Interviewer: The target is a pectinesterase inhibitor domain-containing protein from Phaseoleae: MFFLSDACCHDKVVDVKTICAKTKNPSFCSKLLNSMPGGVSGADFNSIMKYTFDVMHGNVTNTIELINKLIAKGNLDVSTKFHLEFCLGSFISAKNDVEYTREFFYSKDYGSVGFALDDTTHLSKACLAFPPRYKDSSLLPKYVEVLEQVIQIIGVIFNSFCMIA

The starting minibinder has 78 residues: MRLFRFKELVRALLSSSFSREEIEELSEFLEEFLERKKEAFEKLAKIKSSKRVEKYIKEYEEALEEAREEKEEFREER

Here is the predicted structure of the unmutated complex.
């Protein structure tokens, strides 16, 4: 995901239908955005971005909690233990990236926002790919899928409202 | 913010009960992962450097150096 650091962003009313039509899962996108506290109708760009950053942060936090619960169950074979430990490390790194996205966003450091979103995506994909040919039968792949959809929505919203001035 | 220390994962892999062939494959995966992460942060540093970005670069560099050193030592034991 690539954000230009010199982009000019318009503070306009969000059109959920138009935004979500650009995502790979429009029904998930609509459900997410229509769940915004206070409603998405009349929300400005900064409010919707803050909301989606908060959702992303919650997803990462919940994924870390899931991984810790899976490790705590015990009776892990060596492949599963390495898989979950790698995933835990990856999501701890992603949490650090995500915790700074609001600060980057409000300082208009959109390059760092874009990097943080890309890094989170790569970390979540790497988690599921390690070790090679490992099949994760837990809820972890579903949590990763949801997180990737949230990240895509953030990207679509940013690109819909931000242009090079 | 505390980063997970990937170098500890590399060390654990090389002392694990995985077969020699599995250790070779897994360490190659981790090396490529760490290389890509280091390169990504280096590109970001050219655009906008910060102490957080520099810390990531250092962490990935250290883990990568350890992965390469341990991989070389592992191969020499044969």
């Amino acid at each position: 995901m690539f954000f230009l650091s010199d982009a000019c962003c318009h503070d306009k009313v969000v059109d959920v239908k138009t935004i979500c039509a650009k995502t790979k899962n429009p029904s998930f996108c609509s459900k997410l955005l229509n769940s915004m506290p206070g409603g998405v109708s009349g929300a400005d760009f900064n409010s919707i971005m803050k909301y989606t950053f908060d959702v992303m942060h919650g997803n990462v936090t919940n994924t870390i909690e899931l991984i810790n619960k899976l490790i705590a169950k015990g009776n892990l074979d060596v492949s599963t233990k390495f898989h979950l430990e790698f995933c835990l490390g990856s999501f701890i790194s992603a949490k650090n990236d995500v915790e700074y996205t609001r600060e980057f966003f409000y300082s208009k450091d959109y390059g760092s926002v874009g990097f943080a979103l890309d890094d989170t995506t790569h970390l979540s994909k790497a988690c599921l790919a390690f070790p090679p040919r490992y099949k994760d039968s837990s809820l972890l792949p579903k949590y990763v899928e949801v997180l990737e959809q949230v990240i895509q929505i953030i990207g679509v919203i940013f690109n819909s409202f931000c242009m090079i001035a | 913010m505390r980063l997970f220390r990937f170098k500890e994962l590399v060390r654990a892999l090389l002392s694990s009960s995985f077969s020699r062939e599995e250790i070779e494959e897994l360490s190659e995966f981790l090396e490529e992962f760490l290389e890509r992460k280091k390169e990504a942060f280096e590109k970001l540093a050219k655009i906008k450097s910060s102490k957080r970005v520099e810390k990531y670069i250092k962490e990935y560099e250290e883990a990568l150096e350890e992965a390469r050193e341990e991989k070389e030592e592992f191969r020499e034991e044969r």

Where do they meet?

Designer: Mainly along target helices bearing Phe82, Phe86 and Phe115, and a loop from Phe130 to Arg133. All structures and outcomes here are computed, not measured. Replacements are in the binder, and the partners I name are the target's.

Interviewer: Binder Phe33, in helix 2, packs against Phe86, Leu123 and Ala126. Does F33L favour complex formation?

Designer: It is predicted to disfavour it. No reliable pose emerges; leucine may be too small for this hydrophobic patch.

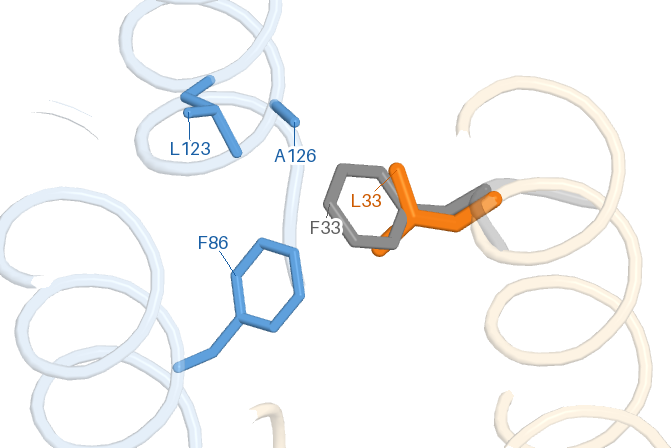
F33L overlaid on the earlier pose, old side chain gray and new orange, with target Phe86, Leu123 and Ala126 in blue. Here and below, any dashes link polar atoms that lie close in one sampled model; a bond that most other predictions lack is treated as absent in the text.

Interviewer: Take F33N there, plus S17V, at a loop serine grazing Val78. Better, worse or the same?

Designer: Predicted worse, with no dependable pose. Polar asparagine probably suits the patch poorly, though either replacement could contribute.

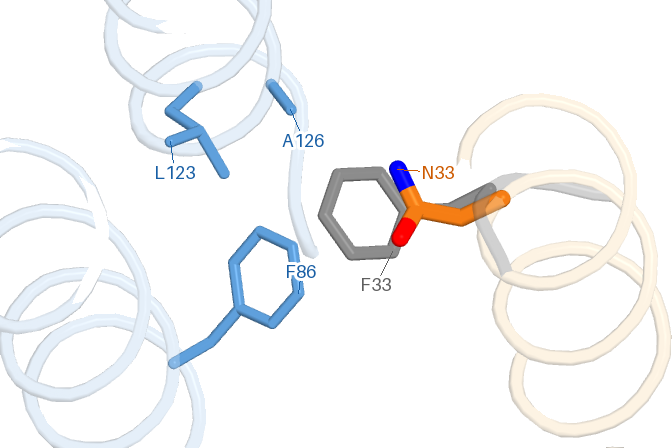
F33N overlaid on the earlier pose, with target Phe86, Leu123 and Ala126.

Interviewer: In binder helix 3, Arg52 rests on Tyr100 and Phe104, while Tyr56 brushes Ser93, Asn96 and Asp97. Is R52L with Y56L an upgrade?

Designer: No, a predicted downgrade. The pose is uncertain, but two leucines may lack the reach and polarity for this surface.

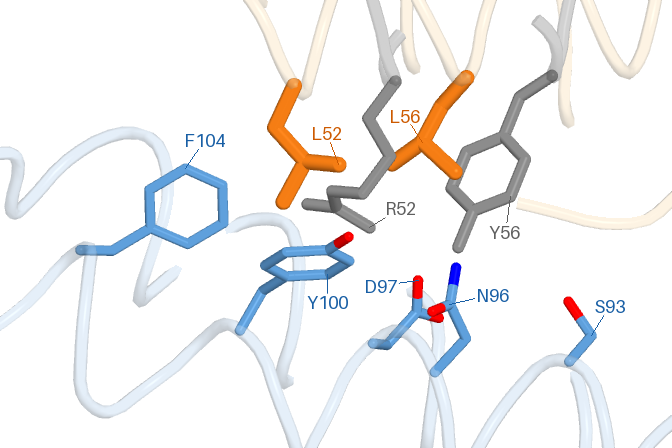
R52L and Y56L with target Ser93, Asn96, Asp97, Tyr100 and Phe104.

Interviewer: Two binder loop residues: Arg2 makes a backbone hydrogen bond to Asn96, and Ser50 has no lasting contact. How would R2L with S50T fare?

Designer: Far better, by prediction, so it becomes the best design so far. Leu2 packs against Ile92, Ser93 and Asn96, Thr50 stays free, and binder Phe4 leaves Gly89. The new packing may help, but neither replacement is tested alone.

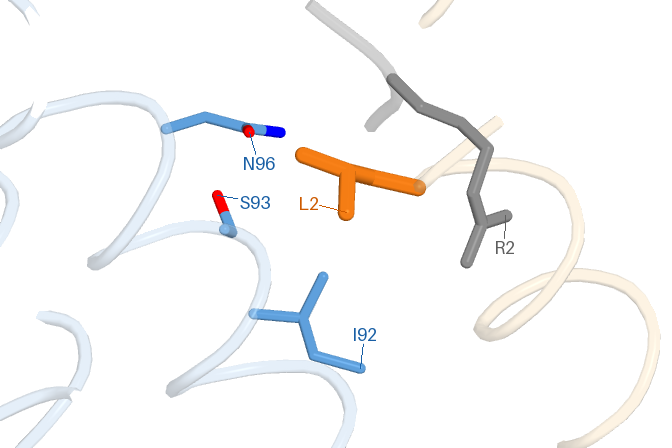
R2L with target Ile92, Ser93 and Asn96, the old binder overlaid on the new pose.

Interviewer: Binder Phe29, in helix 2, touches Phe86, Ala129 and Phe130, and Phe33 now also reaches His122. Do F29V and F33H favour the complex?

Designer: They are predicted to disfavour it strongly, and no credible pose remains. Losing both phenylalanines presumably strips the hydrophobic centre.

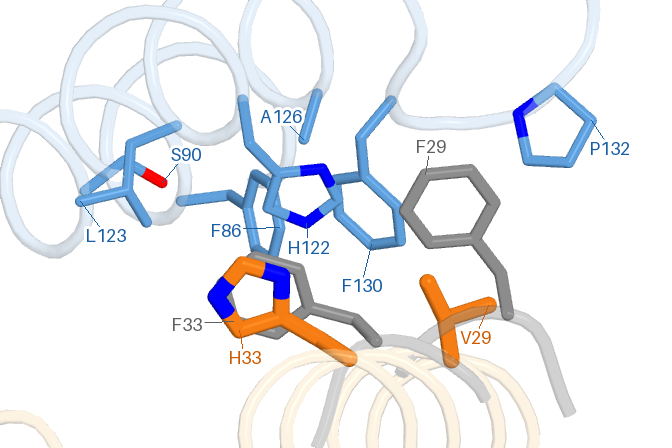
F29V and F33H with target residues including Phe86, Leu123, Ala126 and Phe130.

Interviewer: Binder Leu9, in helix 1, contacts Phe82 and Phe86. How does L9I compare with the best design so far?

Designer: Far worse in the prediction. Isoleucine keeps only Phe86; branching nearer the backbone, it apparently cannot span both rings.

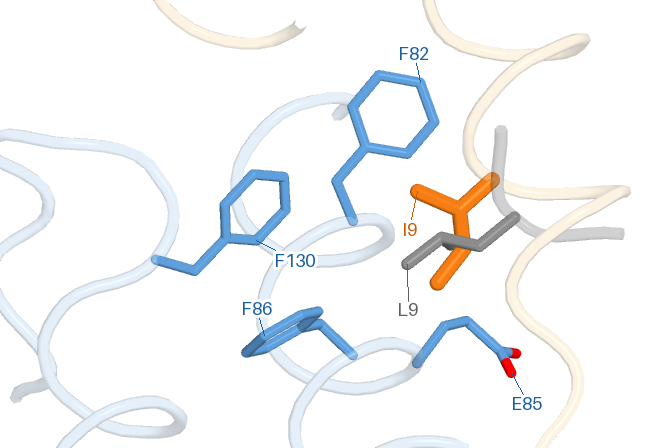
L9I with target Phe82, Glu85, Phe86 and Phe130.

Interviewer: Binder Leu2 lies on Ile92, Ser93 and Asn96, while Glu25, in helix 2, touches Pro132 and forms a salt bridge with Arg133. Is L2Q with E25Q an upgrade?

Designer: No, a large predicted downgrade, without a trustworthy pose. Lost hydrophobic packing, lost charge or both could explain it.

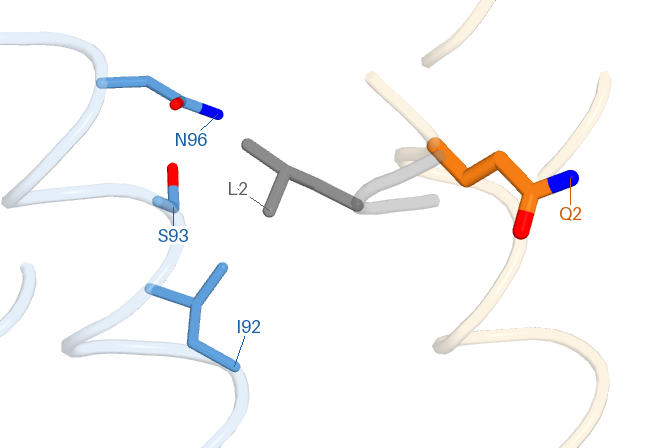
L2Q overlaid on the earlier pose, with target Ile92, Ser93 and Asn96.

Interviewer: Binder Leu44, in helix 2, leans on Phe115. Were it L44F, how would the mutant fare?

Designer: Likely worse, computationally. The ring keeps Phe115 and adds Gly111 and Ser112, so lost contacts don't explain it; the bulk may fit awkwardly.

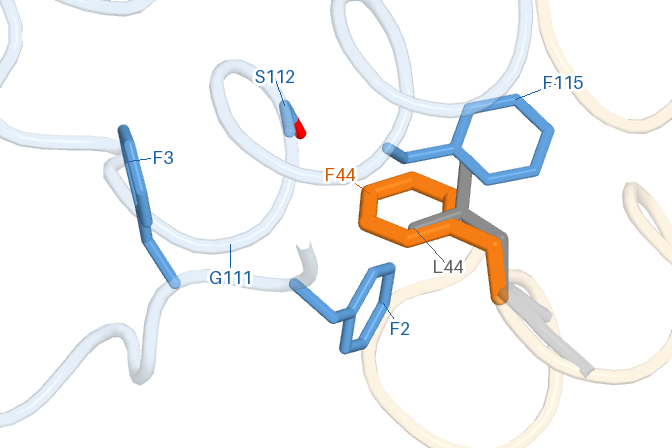
L44F with target residues including Gly111, Ser112 and Phe115.

Interviewer: Binder Met1, at the chain's tip, currently has no stable partner. Is the complex favoured by M1S?

Designer: Strongly disfavoured, the prediction says. Serine has no partner either, so contacts offer no explanation.

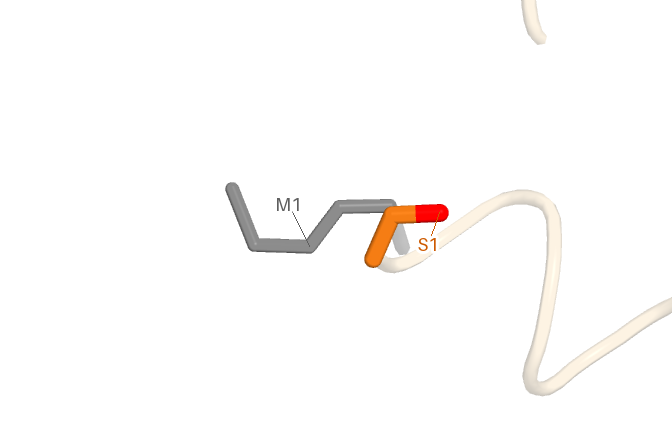
M1S, with no target residue near enough to draw.

Interviewer: In binder loops, Phe18 covers Val78, Ser79 and Phe82, and Lys48 forms a salt bridge with Asp109. Is F18Y with K48R better, worse or the same?

Designer: Predicted far worse. Tyr18 retains only Phe82. Arg48 trades Asp109 for a Glu103 salt bridge, a Ser107 hydrogen bond and packing on Phe104. Either shift could be costly.

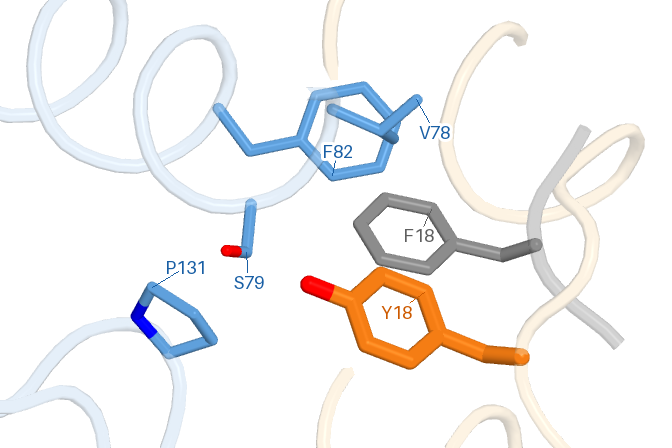
F18Y with target Val78, Ser79, Phe82 and Pro131.

Interviewer: Binder Lys37, in helix 2, has a salt bridge to Asp119 and touches Leu123. Is K37Q an upgrade?

Designer: Yes, a predicted upgrade, and it is carried forward. Glutamine keeps Leu123 without the salt bridge, while binder Phe33 loses His122. The contacts don't explain the gain, though a neutral amide may be easier to bury than a charge.

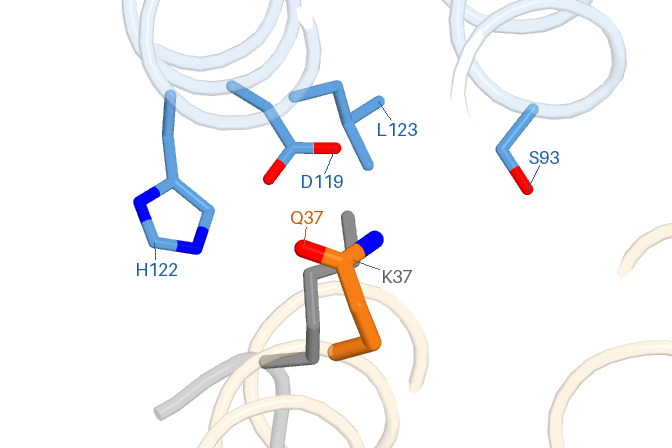
K37Q with target Ser93, Asp119, His122 and Leu123.

Interviewer: Binder Leu30, in helix 2, meets Phe86 and Phe130, and Thr50 skims Tyr100. How would L30I with T50M fare?

Designer: Far worse, as modelled. Met50 gains Tyr100 and Phe104, but Ile30 loses both partners. I suspect that gap, though the replacements aren't separated.

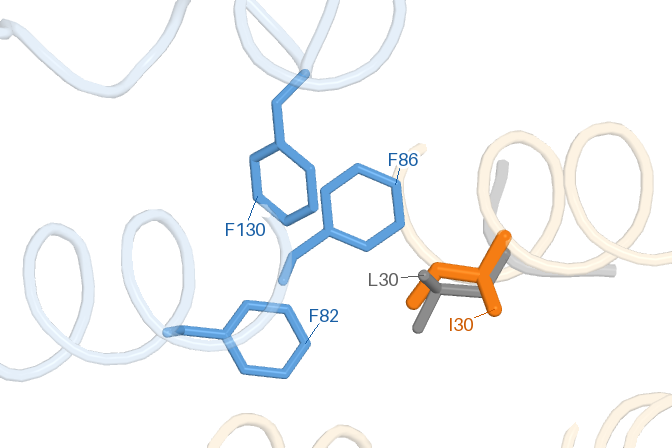
L30I with target Phe82, Phe86 and Phe130.

Interviewer: In binder helix 2, Leu26 sits against Phe130, Pro131 and Pro132, and Gln37 against Leu123. Do L26R and Q37H favour the complex?

Designer: They are predicted to disfavour it. Arg26 hydrogen-bonds to Ser79 and the Pro131 backbone, and His37 to Asp119, but binder Ala12 and Ser16 leave Phe82. The new bonds may not repay placing a charge among hydrophobic rings.

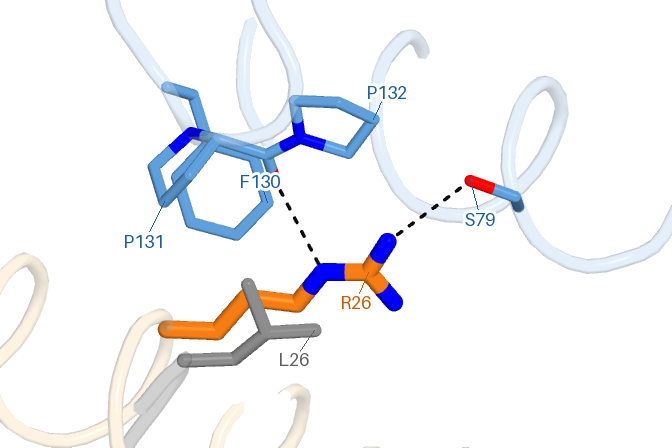
L26R with target Ser79, Phe130, Pro131 and Pro132.

Interviewer: Binder Met1 now grazes Ile92, and Tyr60, in helix 3, hydrogen-bonds to Ser93. How does M1R with Y60A compare?

Designer: Predicted far worse. Arg1 still only grazes Ile92, and Ala60 loses contact. The missing bond may matter, but position 1 is sensitive too.

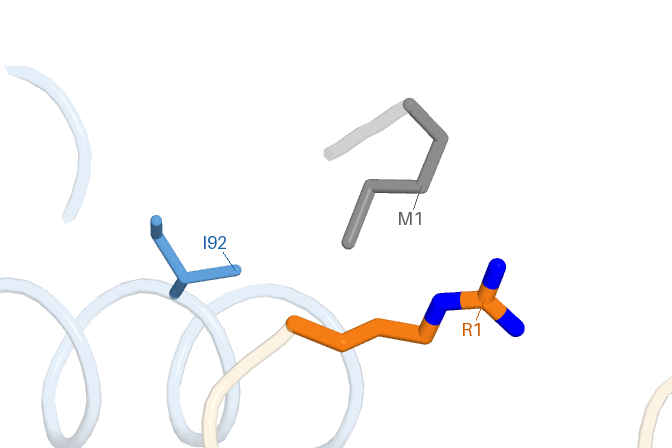
M1R with target Ile92, the old binder overlaid on the new pose.

Interviewer: Back to binder Leu26, on Phe130, Pro131 and Pro132. Is L26I an upgrade?

Designer: Yes, by prediction, making it the best design so far. Isoleucine drops Pro132 and binder Ala12 leaves Phe82, but binder Arg5 gains Leu88 and a Glu85 salt bridge, while Leu9 reaches Phe130. The altered shape perhaps lets helix 1 settle better.

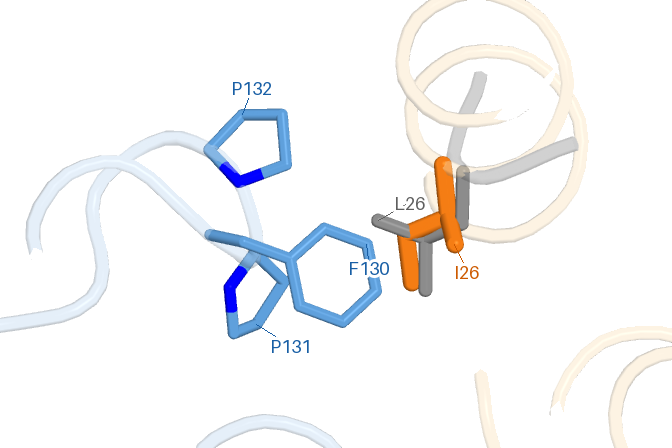
L26I with target Phe130, Pro131 and Pro132.

Interviewer: Binder Arg36, in helix 2, lies against His122. How would R36D fare?

Designer: Likely worse, computationally. Aspartate hardly reaches His122, and its charge may be unwelcome with target Asp119 nearby.

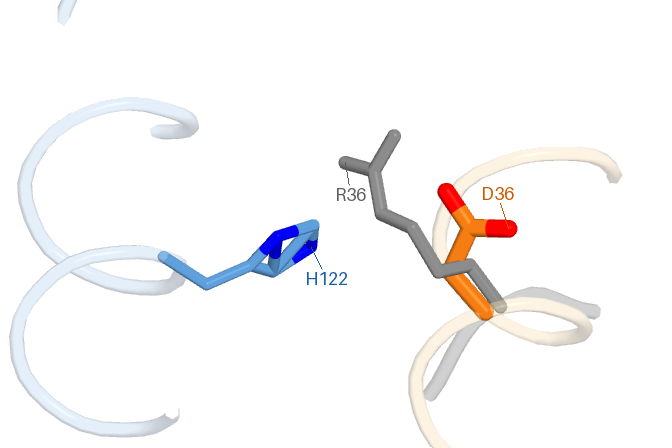
R36D with target His122.

Interviewer: Binder Arg52 rests on Tyr100. Is the complex favoured by R52H?

Designer: Disfavoured, in the prediction. Histidine only brushes the ring, probably because it is shorter.

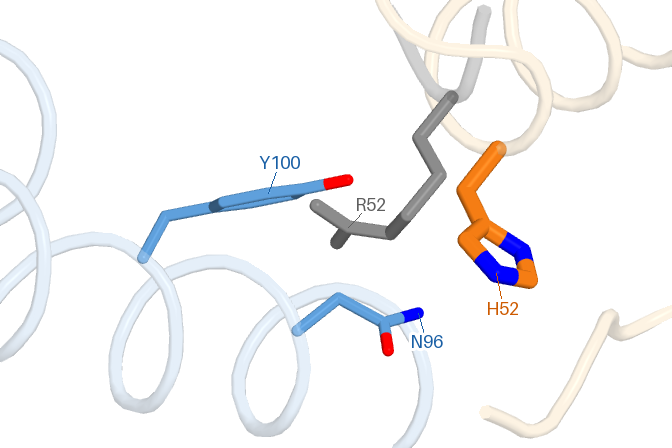
R52H with target Asn96 and Tyr100.

Interviewer: Binder Ala40, in helix 2, just grazes Phe115. Is A40W better, worse or the same?

Designer: Predicted far worse. Tryptophan contacts Asp97, Phe115, Ala116 and Asp119, but binder Phe41 loses Phe115, and Gln37 loses a hydrogen bond it has formed with Asp119. The large ring seems to displace its neighbours.

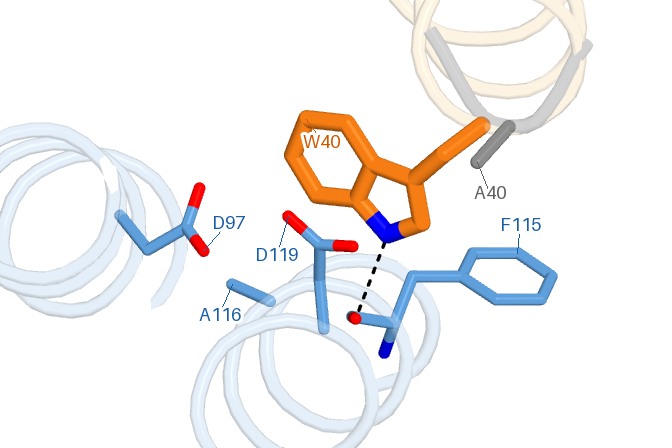
A40W with target Asp97, Phe115, Ala116 and Asp119.

Interviewer: Which design is best overall?

Designer: The one carrying R2L, L26I, K37Q and S50T, with a confident modelled interface and far better predicted binding than the start: MLLFRFKELVRALLSSSFSREEIEEISEFLEEFLERQKEAFEKLAKIKSTKRVEKYIKEYEEALEEAREEKEEFREER

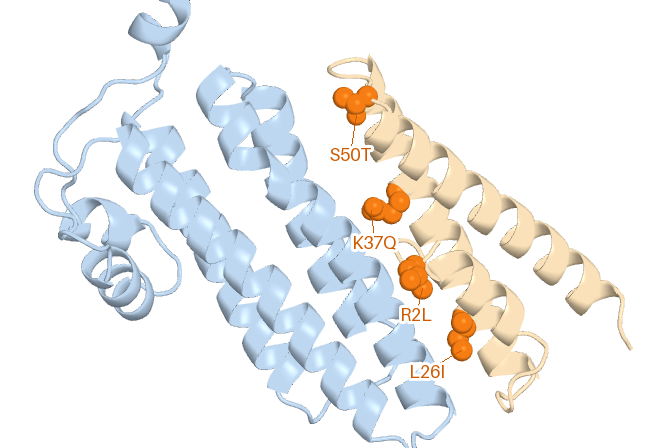
The final complex, target pale blue and binder pale orange, with side chains that differ from the start as orange spheres.

Interviewer: What does this target want from a binder?

Designer: The predictions favour well-fitted hydrophobic side chains over target Phe82, Phe86, Leu123 and Phe130: phenylalanine at binder positions 18, 29 and 33, leucine at 9 and 30, and isoleucine at 26. Binder Phe41 and Leu44 cover target Phe115.

Around that core, the favoured design pairs binder Arg5, Glu25 and Lys48 with target Glu85, Arg133 and Asp109. It keeps long arginines at 36 and 52, neutral glutamine at 37 and tyrosine at 60. Binder Met1 and Leu2 also look worth keeping, although neither is a firm contact in the final model.

The predictions argue against smaller or polar residues at 33, extra bulk at 40 or 44, and treating leucine and isoleucine as interchangeable.